# Editing an antibody Fv against the copper chaperone CopZ

The target, bacterial copper chaperone CopZ: MATVTLKVEGMSCNHCKEAVEGSLKKLPGVKSAVVDLDAKTATVTYEEGAVSVDQMKKAVEDQGYDVV

The starting Fv, numbered sequentially along each chain: VH: QVQLVQSGAEVKKPGSSVKVSCKASGYTSRLRLIHWVRQAPGQGLEWIGYIYTRYGDTEYNQNFKDKATITADESTNTAYMELSSLRSEDTAFYFCARVLHQAFYWGQGTTVTVSS VL: DIQLTQSPSSLSASVGDRVTMSCKSSQSLKDPFSNINGLAWYQQKPGKAPKLLIYWADNLESGVPSRFSGSGSGTDFTLTISSLQPEDIATYYCHQSNSGHTFGGGTKLEIK

A model of the two together, with the target as the first chain:
Amino acid sequence: MATVTLKVEGMSCNHCKEAVEGSLKKLPGVKSAVVDLDAKTATVTYEEGAVSVDQMKKAVEDQGYDVV
Amino acid sequence: QVQLVQSGAEVKKPGSSVKVSCKASGYTSRLRLIHWVRQAPGQGLEWIGYIYTRYGDTEYNQNFKDKATITADESTNTAYMELSSLRSEDTAFYFCARVLHQAFYWGQGTTVTVSS
Amino acid sequence: DIQLTQSPSSLSASVGDRVTMSCKSSQSLKDPFSNINGLAWYQQKPGKAPKLLIYWADNLESGVPSRFSGSGSGTDFTLTISSLQPEDIATYYCHQSNSGHTFGGGTKLEIK
Repeated sequence: MATVTLKVEGMSCNHCKEAVEGSLKKLPGVKSAVVDLDAKTATVTYEEGAVSVDQMKKAVEDQGYDVV
Repeated sequence: QVQLVQSGAEVKKPGSSVKVSCKASGYTSRLRLIHWVRQAPGQGLEWIGYIYTRYGDTEYNQNFKDKATITADESTNTAYMELSSLRSEDTAFYFCARVLHQAFYWGQGTTVTVSS
Repeated sequence: DIQLTQSPSSLSASVGDRVTMSCKSSQSLKDPFSNINGLAWYQQKPGKAPKLLIYWADNLESGVPSRFSGSGSGTDFTLTISSLQPEDIATYYCHQSNSGHTFGGGTKLEIK
């Protein structure tokens, strides 16, 4: 298991948090995804080799948010 | 909110191509994911495809894979859609859109007319 | 492919009436992880781009009059105009973004 923290701009509400967490959790190999609205982060725990960081960034962008 | 401004109306002959642009106006945030949608006169809305502007990766509706080519120029914050081998049935309004909350925020549209 | 079926295809009502229109999806639009429904409603007037009214099935877009509301979950969704105004003459489209992107065929709204 590995952990990555993405810096995400544009999330402003609990529904935004849920949407991003849900999008990330759909990716194969993601065990958990936790958004911190105050810190502007998404922390993803995942199986190495099952998913890439680029796929995680695309999942966040699909919701309309920017990964810095 | 970022406003999307598209290039002007085009009149083209069958067999030619056209390239429509879509640019963020005003004080800018970066365009990251841009969709394109077609609306034939008097018809509904049909999704064409999208581009991740940072990576250049695209996805297309199967019906448009041989018709449309979506590109982006990150240095000018502009997305493009090129339509090739134009036919009269390609006459339509073409929209770009950005996404927030799984919903589209639309450009003003570009009319493409294909006639001999 | 997720298909969206809008009904009725056209609708005529008087100013002040409560108007409802339906969008039905061939598959559930509820995200199993977030419980968010990826359904949007747009208003389109002739010669203009679609305008966002409702996102995530029931969230009113900023600047849209409060007479507009969305409801529903899963496969059945409704757009409601609580008191029809003359400027509401338009075609209304639903849009899903759960798997690819599809639009309903539209409901054309006219004033009697």

All structures here were predicted, and every binding outcome was computed from their interfaces rather than measured.

## VH Leu33Asn + Tyr52Arg

In the starting design, the first baseline, VH Leu33 grazed CopZ Glu61 and Asp62, while VH Tyr52 lay against Lys58 and Asp62 and hydrogen-bonded to the latter. If both edits were made, the prediction went, the Fv would bind better.

VH Asn33 now hydrogen-bonded to CopZ Asp62, and VH Arg52 formed a salt bridge with it. Engaging that carboxylate twice probably outweighed placing arginine beside the target's Lys58. This mutant became the baseline.

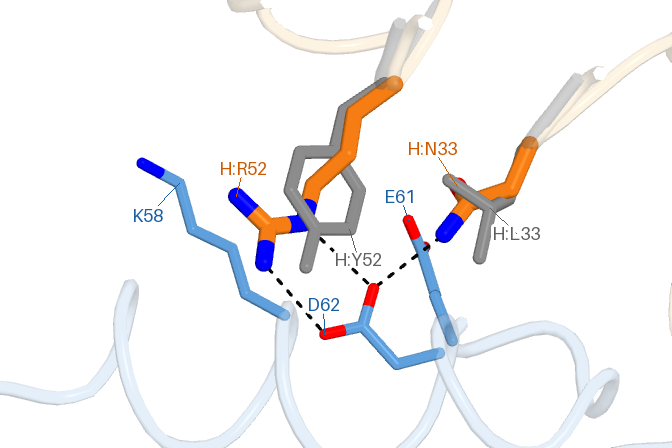
VH Leu33Asn + Tyr52Arg, with old side chains gray, new ones orange, and CopZ Lys58, Glu61 and Asp62 blue. Each close-up shows one of several predicted models, with close polar atoms joined by dashes; a bond that most other predictions lack is treated as absent in the text.

## VH Arg54Ala + Tyr55Ile

VH Arg54 had paired with CopZ Glu61 and hydrogen-bonded to the Val67 backbone, and VH Tyr55 had rested on Lys58. The modelled mutant looked like a worse binder than the baseline.

Alanine made no lasting contact, and isoleucine only brushed CopZ Asp54. VH Asn33 and Arg52 also lost their bonds to the target's Asp62, and the arginine's new pairings with Asp54 and Glu61 apparently did not compensate.

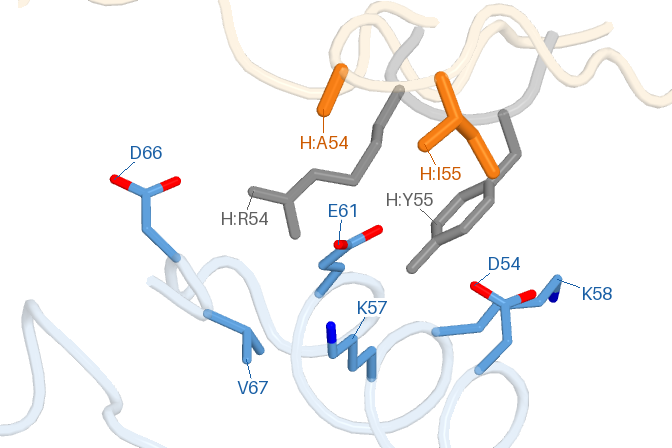
VH Arg54Ala + Tyr55Ile beside CopZ Asp54, Lys58, Glu61 and Val67.

## VL Asp31Leu + Ser34Asn

VL Asp31 had formed a salt bridge with CopZ Lys26, and VL Ser34 had touched Glu18. Applied to the baseline, these edits yielded a far looser predicted binder.

Leucine settled on CopZ Ala19, and asparagine hydrogen-bonded to the Glu18 backbone. Depriving the target's lysine of its counter-charge was a plausible cost, though neither edit was tried alone.

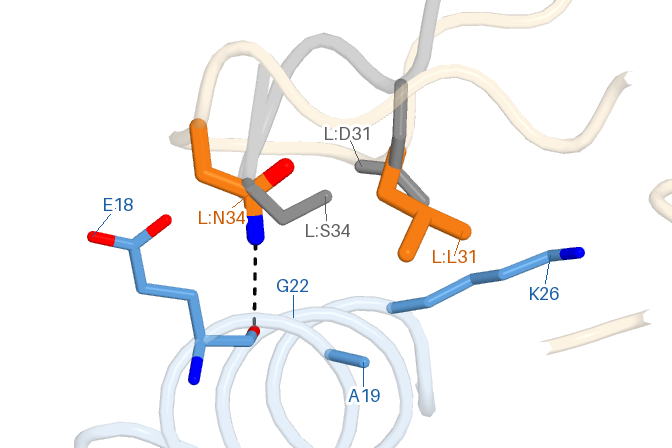
VL Asp31Leu + Ser34Asn beside CopZ Glu18, Ala19 and Lys26.

## VH Arg54Pro + VL Asp31Asn

These edits replaced the arginine holding CopZ Glu61 and Val67 and the aspartate paired with Lys26. On evaluation, the mutant was predicted to bind more weakly than the baseline.

Proline found no stable partner. Asparagine stayed against CopZ Lys26 and hydrogen-bonded to the Gly22 backbone, but carried no charge. The lost salt bridges probably mattered, as might the reshuffling nearby, which parted VH Asp57 from CopZ Lys58.

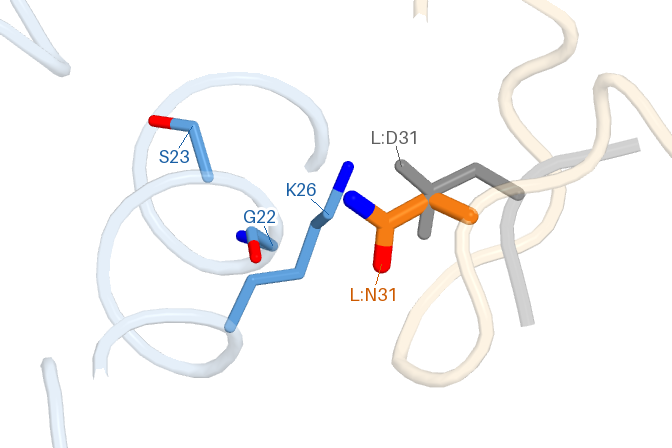
VL Asp31Asn beside CopZ Gly22, Ser23 and Lys26.

## VH Tyr55Asp + Gln102Tyr

VH Tyr55 had leaned on CopZ Lys58, whereas VH Gln102 scarcely reached Gln63. Once the edits were introduced, the modelled interaction weakened sharply.

VH Tyr102 gained both packing and a hydrogen bond with CopZ Gln63, but VH Asp55 sat close to the target's Asp54. Trading an aromatic contact for repulsion between carboxylates seemed the likelier cause.

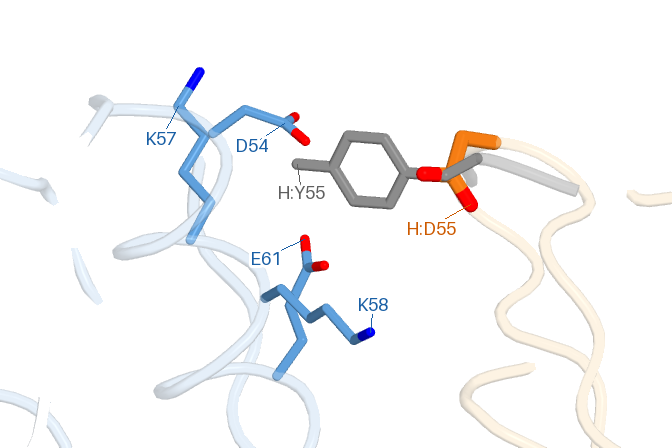
VH Tyr55Asp beside CopZ Asp54, Lys57, Lys58 and Glu61.

## VH Tyr50Phe + Tyr55Trp

VH Tyr50 had only skimmed CopZ Asp62, and VH Tyr55 had packed against Lys58 alone. The predicted consequence of these edits was strengthened binding.

Tryptophan spread across CopZ Lys57, Lys58 and Glu61, and VH Arg30 gained a salt bridge to that glutamate. Phenylalanine remained peripheral. Lysine and glutamate have aliphatic stems that a broad ring can cover, which suggested a role for the indole without excluding one for the phenylalanine. This mutant became the baseline.

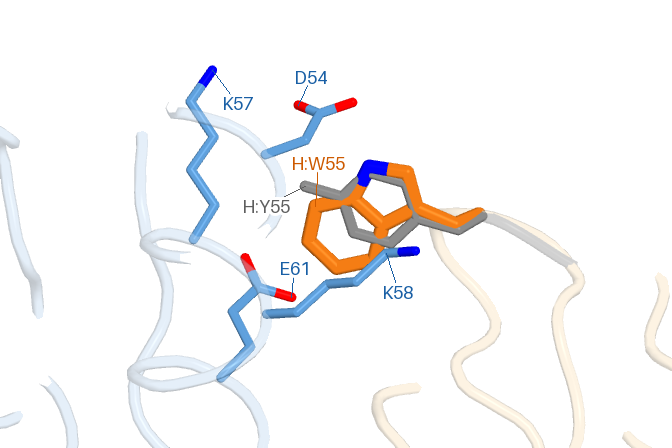
VH Tyr55Trp beside CopZ Lys57, Lys58 and Glu61.

## VH Arg32Lys + VL Trp56Phe

VH Arg32 had bound the CopZ Gly64 backbone and Asp66, while VL Trp56 covered His15, Cys16 and Ala19. In the prediction, this mutant looked neither better nor worse than the baseline.

Lysine kept the backbone hydrogen bond but not the salt bridge, and phenylalanine lost only CopZ Cys16. Those contacts were perhaps dispensable, or offset by new hydrogen bonds from VH Trp55 and Gln102. The baseline was retained.

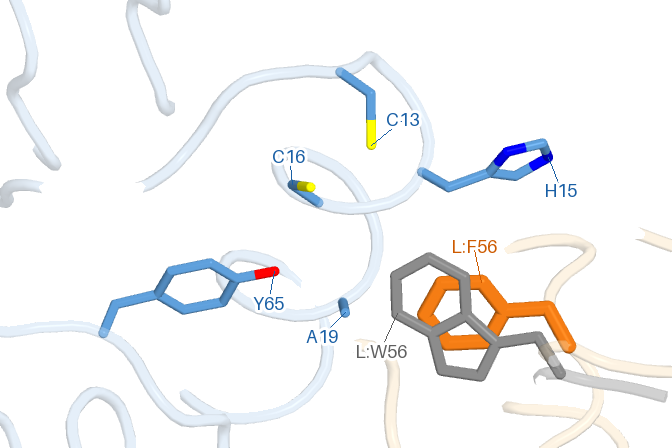
VL Trp56Phe beside CopZ His15, Cys16 and Ala19.

## VL Phe33Gly + Ile36Arg

VL Phe33 had lain over CopZ Lys25 and Lys26, and VL Ile36 over His15, Glu18 and Ala19. Together, the edits yielded a looser predicted binder.

Arginine formed a salt bridge with CopZ Glu18, but glycine hardly met the helix, and VL Ser34 and Trp56 also lost contacts. An added charge pair apparently could not replace that packing.

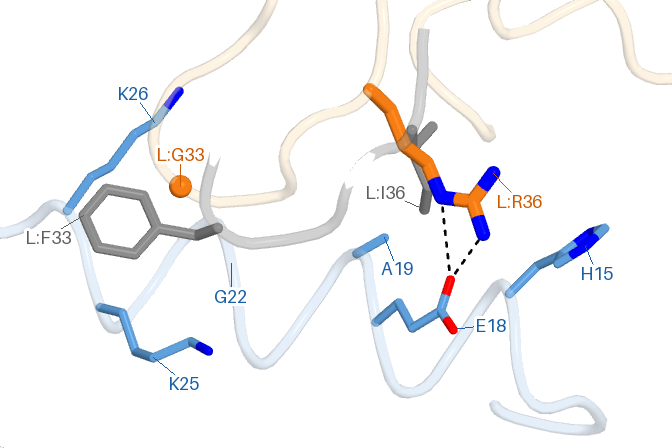
VL Phe33Gly + Ile36Arg beside CopZ His15, Glu18, Lys25 and Lys26.

## VH Asn33Arg + Arg54Leu

VH Asn33 had hydrogen-bonded to CopZ Asp62, and VH Arg54 had linked Glu61 with the Val67 backbone. When evaluated, this mutant had weaker computed binding than the baseline.

VH Arg33 reached CopZ Glu61, Gly64 and Asp66, while leucine made little contact. VH Arg30 lost its bridges to the same two acids, so the new arginine may largely have taken over existing partners while the Val67 bond went unreplaced.

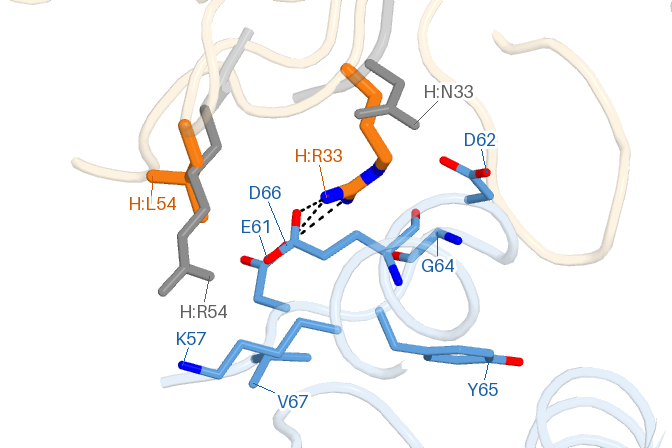
VH Asn33Arg + Arg54Leu beside CopZ Glu61, Asp62, Asp66 and Val67.

## VH Phe50Ile + VL Asp31Tyr

VH Phe50 had sat at the fringe of CopZ Asp62, and VL Asp31 had paired with Lys26. If both were replaced, the Fv was expected to bind worse.

Isoleucine stayed marginal. Tyrosine lay along CopZ Ala19, Gly22, Ser23 and Lys26 and hydrogen-bonded to Gln63, but the lysine lost its salt bridge and its contact with VL Phe33. Charge seemed more useful than bulk at VL position 31.

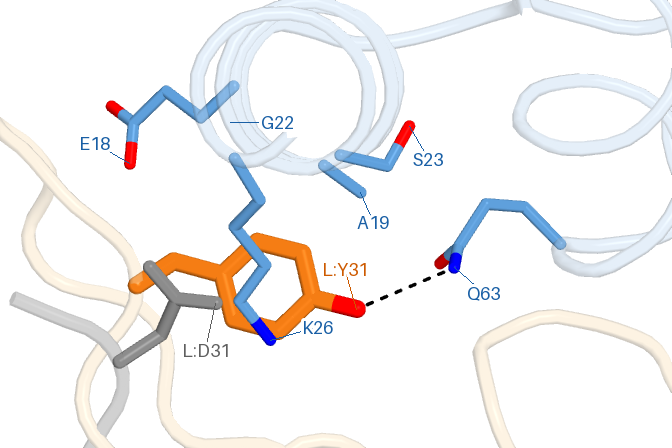
VL Asp31Tyr beside CopZ Ala19, Gly22, Ser23, Lys26 and Gln63.

## VH Arg32His + VL Ile36His

VH Arg32 had held CopZ Gly64 and Asp66, and VL Ile36 had covered His15, Glu18 and Ala19. The modelled mutant looked about as good a binder as the baseline.

VH His32 nearly lost touch with the target, although VH Arg98 picked up the Gly64 backbone. VL His36 kept the isoleucine's partners and added a hydrogen bond to CopZ Glu18. Gains and losses plausibly balanced, and neither edit was kept.

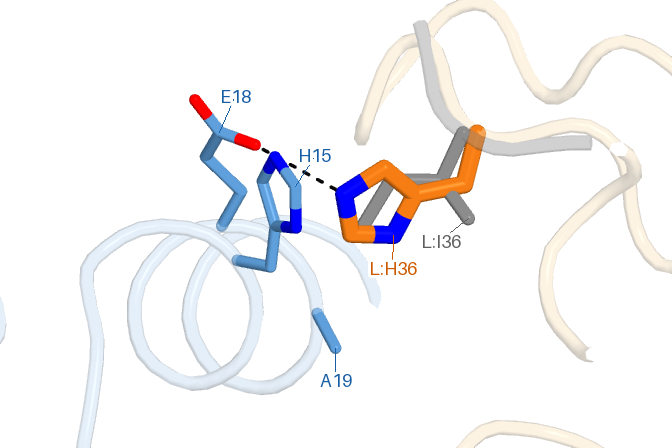
VL Ile36His beside CopZ His15, Glu18 and Ala19.

## VH Arg32Gln + Trp55His

These edits replaced the arginine at CopZ Gly64 and Asp66 and the tryptophan spanning Lys57, Lys58 and Glu61. They yielded a binder predicted to be equivalent to the baseline.

Glutamine preserved the backbone hydrogen bond. Histidine still rested on CopZ Lys58 and hydrogen-bonded to Asp54 and Glu61, so polar contacts may have made up for the smaller ring. The baseline stood.

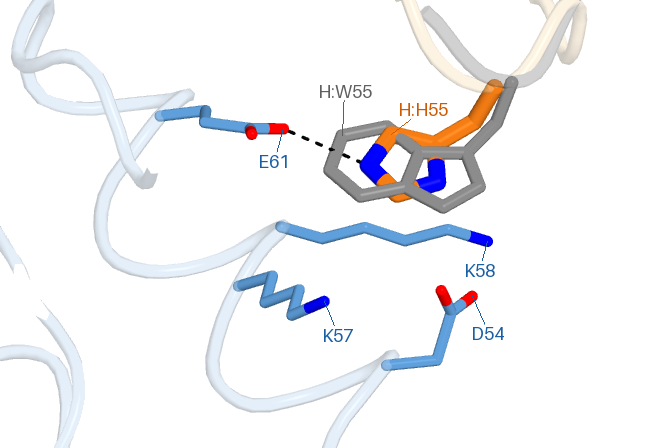
VH Trp55His beside CopZ Asp54, Lys58 and Glu61.

## VH Leu100Tyr + His101Arg

VH Leu100 had nestled against the CopZ loop at Gly64 and Tyr65, while VH His101 only brushed Cys16, Gln63 and Tyr65. Evaluated in the model, this mutant bound about as strongly as the baseline.

Tyrosine stayed on CopZ Tyr65 and hydrogen-bonded to the Gly10 backbone. Arginine met Cys16 and made a main-chain hydrogen bond with Gln63. The contacts did not explain the lack of gain, and the edits were not carried forward.

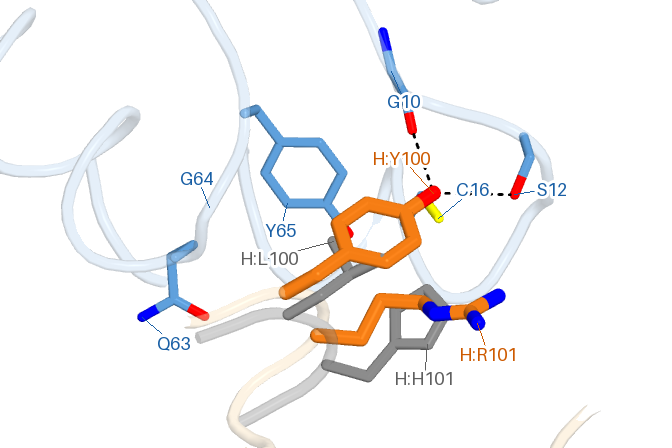
VH Leu100Tyr + His101Arg beside CopZ Gly10, Cys16, Gln63 and Tyr65.

## VH Arg52Tyr + Leu100Pro

VH Arg52 had lain against CopZ Lys58 and paired with Asp62, and VH Leu100 had covered Gly64 and Tyr65. Once these edits were in place, the predicted interaction weakened greatly.

The restored tyrosine offered CopZ Asp62 a hydrogen bond instead of a salt bridge, and proline gave up the loop packing. Either loss could have contributed, as could proline's constraint on the CDR-H3 backbone.

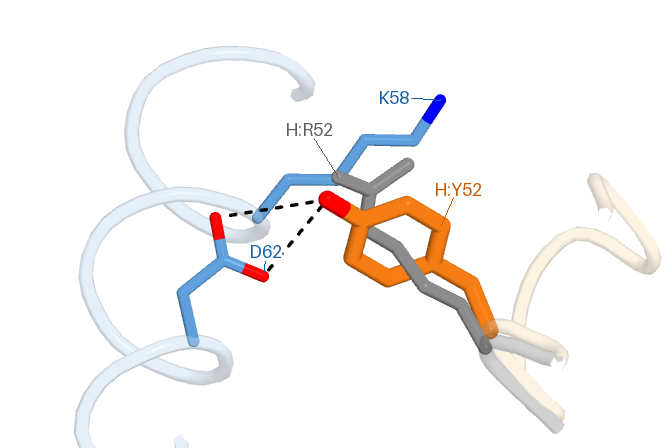
VH Arg52Tyr beside CopZ Lys58 and Asp62.

## VH Trp55Asp + Asp57Trp

This swap exchanged the tryptophan lying over CopZ Lys57, Lys58 and Glu61 with the aspartate paired to Lys58. The computed consequence was severely weakened binding.

VH Asp55 took over the salt bridge but again approached the target's Asp54, and VH Trp57 found no lasting contact. VH Arg30 lost both its salt bridges, and VH Arg54 its backbone bond. The ring was evidently useful only where it could reach the helix.

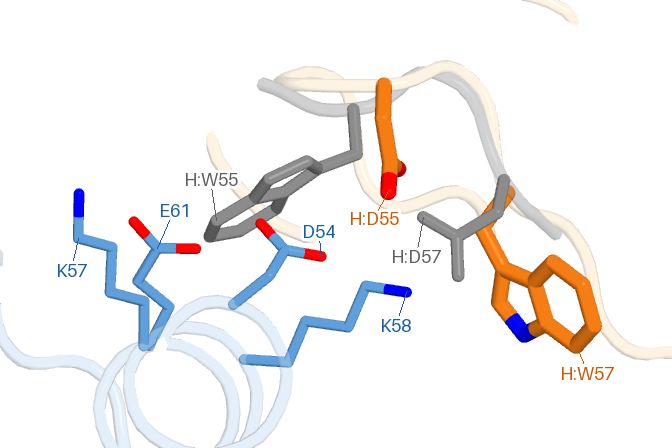
VH Trp55Asp + Asp57Trp beside CopZ Asp54, Lys57, Lys58 and Glu61.

## VH Trp55Asn + Leu100Tyr

VH Trp55 had covered the CopZ helix around Lys58, and VH Leu100 the loop at Gly64 and Tyr65. If these edits were made, the model indicated, binding would be worse.

Asparagine scarcely reached CopZ Lys58, while tyrosine again engaged Gly10 and Tyr65. Since that tyrosine had been tolerated alongside VH His101Arg, losing the ring at VH position 55 was the likelier cause.

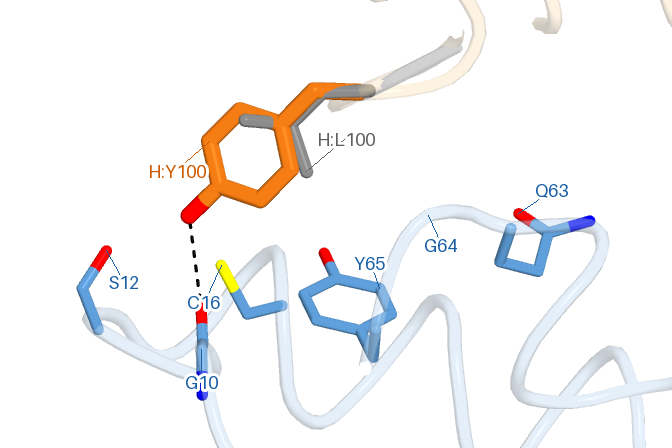
VH Leu100Tyr beside CopZ Gly10, Gly64 and Tyr65.

## VH Asp57Ser + Leu100Met

VH Asp57 had bridged to CopZ Lys58, and VH Leu100 had sat on Gly64 and Tyr65. By prediction, the mutant looked like neither a stronger nor a weaker binder than the baseline.

Methionine reproduced the leucine's packing, and serine made no steady contact, suggesting that this salt bridge contributed little. The baseline was unchanged.

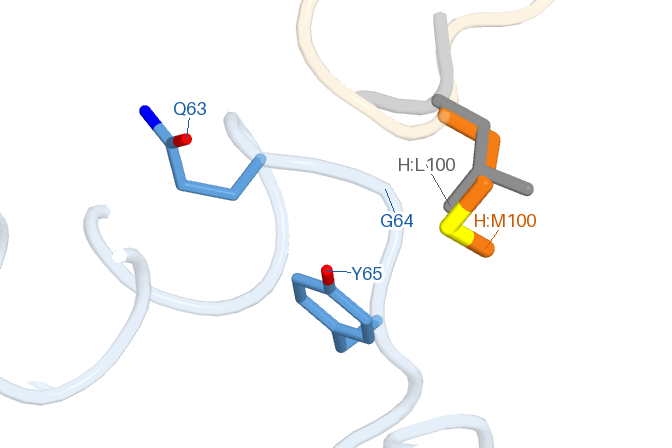
VH Leu100Met beside CopZ Gln63, Gly64 and Tyr65.

## VH Leu33Asn + Tyr50Phe + Tyr52Arg + Tyr55Trp

The best design carried these four VH edits with VL untouched, and was predicted to bind far better than the starting Fv, through a confidently modelled interface.

Its sequence: VH: QVQLVQSGAEVKKPGSSVKVSCKASGYTSRLRNIHWVRQAPGQGLEWIGFIRTRWGDTEYNQNFKDKATITADESTNTAYMELSSLRSEDTAFYFCARVLHQAFYWGQGTTVTVSS VL: DIQLTQSPSSLSASVGDRVTMSCKSSQSLKDPFSNINGLAWYQQKPGKAPKLLIYWADNLESGVPSRFSGSGSGTDFTLTISSLQPEDIATYYCHQSNSGHTFGGGTKLEIK

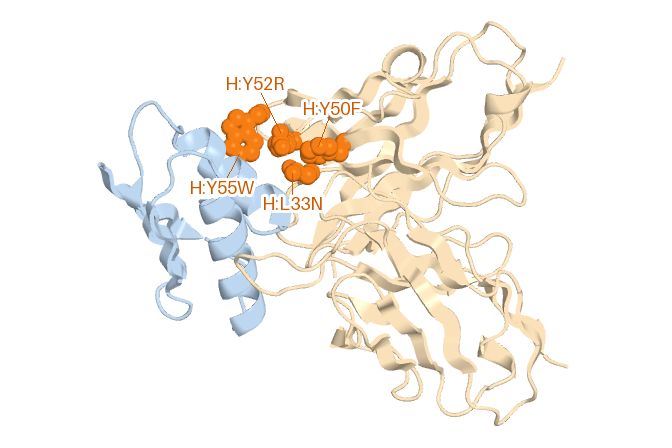
The final complex, with CopZ pale blue, the Fv pale orange and the side chains that differ from the start as orange spheres.

## What CopZ wanted from a binder

The predictions favored positive charges and hydrogen-bond donors facing CopZ Glu61, Asp62 and Asp66, supplied by VH Arg30, Asn33, Arg52 and Arg54. They also favored a ring at VH position 55, tryptophan or histidine, over the target's Lys58, and a sizeable side chain at VH position 100, whether leucine, methionine or tyrosine, against its Tyr65. On the other CopZ helix, they favored VL Asp31 opposite Lys26, with packing from VL Phe33, Ile36 and Trp56. Histidine was tolerated at VL position 36 and phenylalanine at 56, and VH Arg32 and Asp57 appeared replaceable.

Because edits came in pairs, these preferences remained inferences. The predictions argued against aspartate at VH position 55, proline at VH position 100, glycine at VL position 33, and giving up VH Arg54 or VL Asp31, even in exchange for new contacts.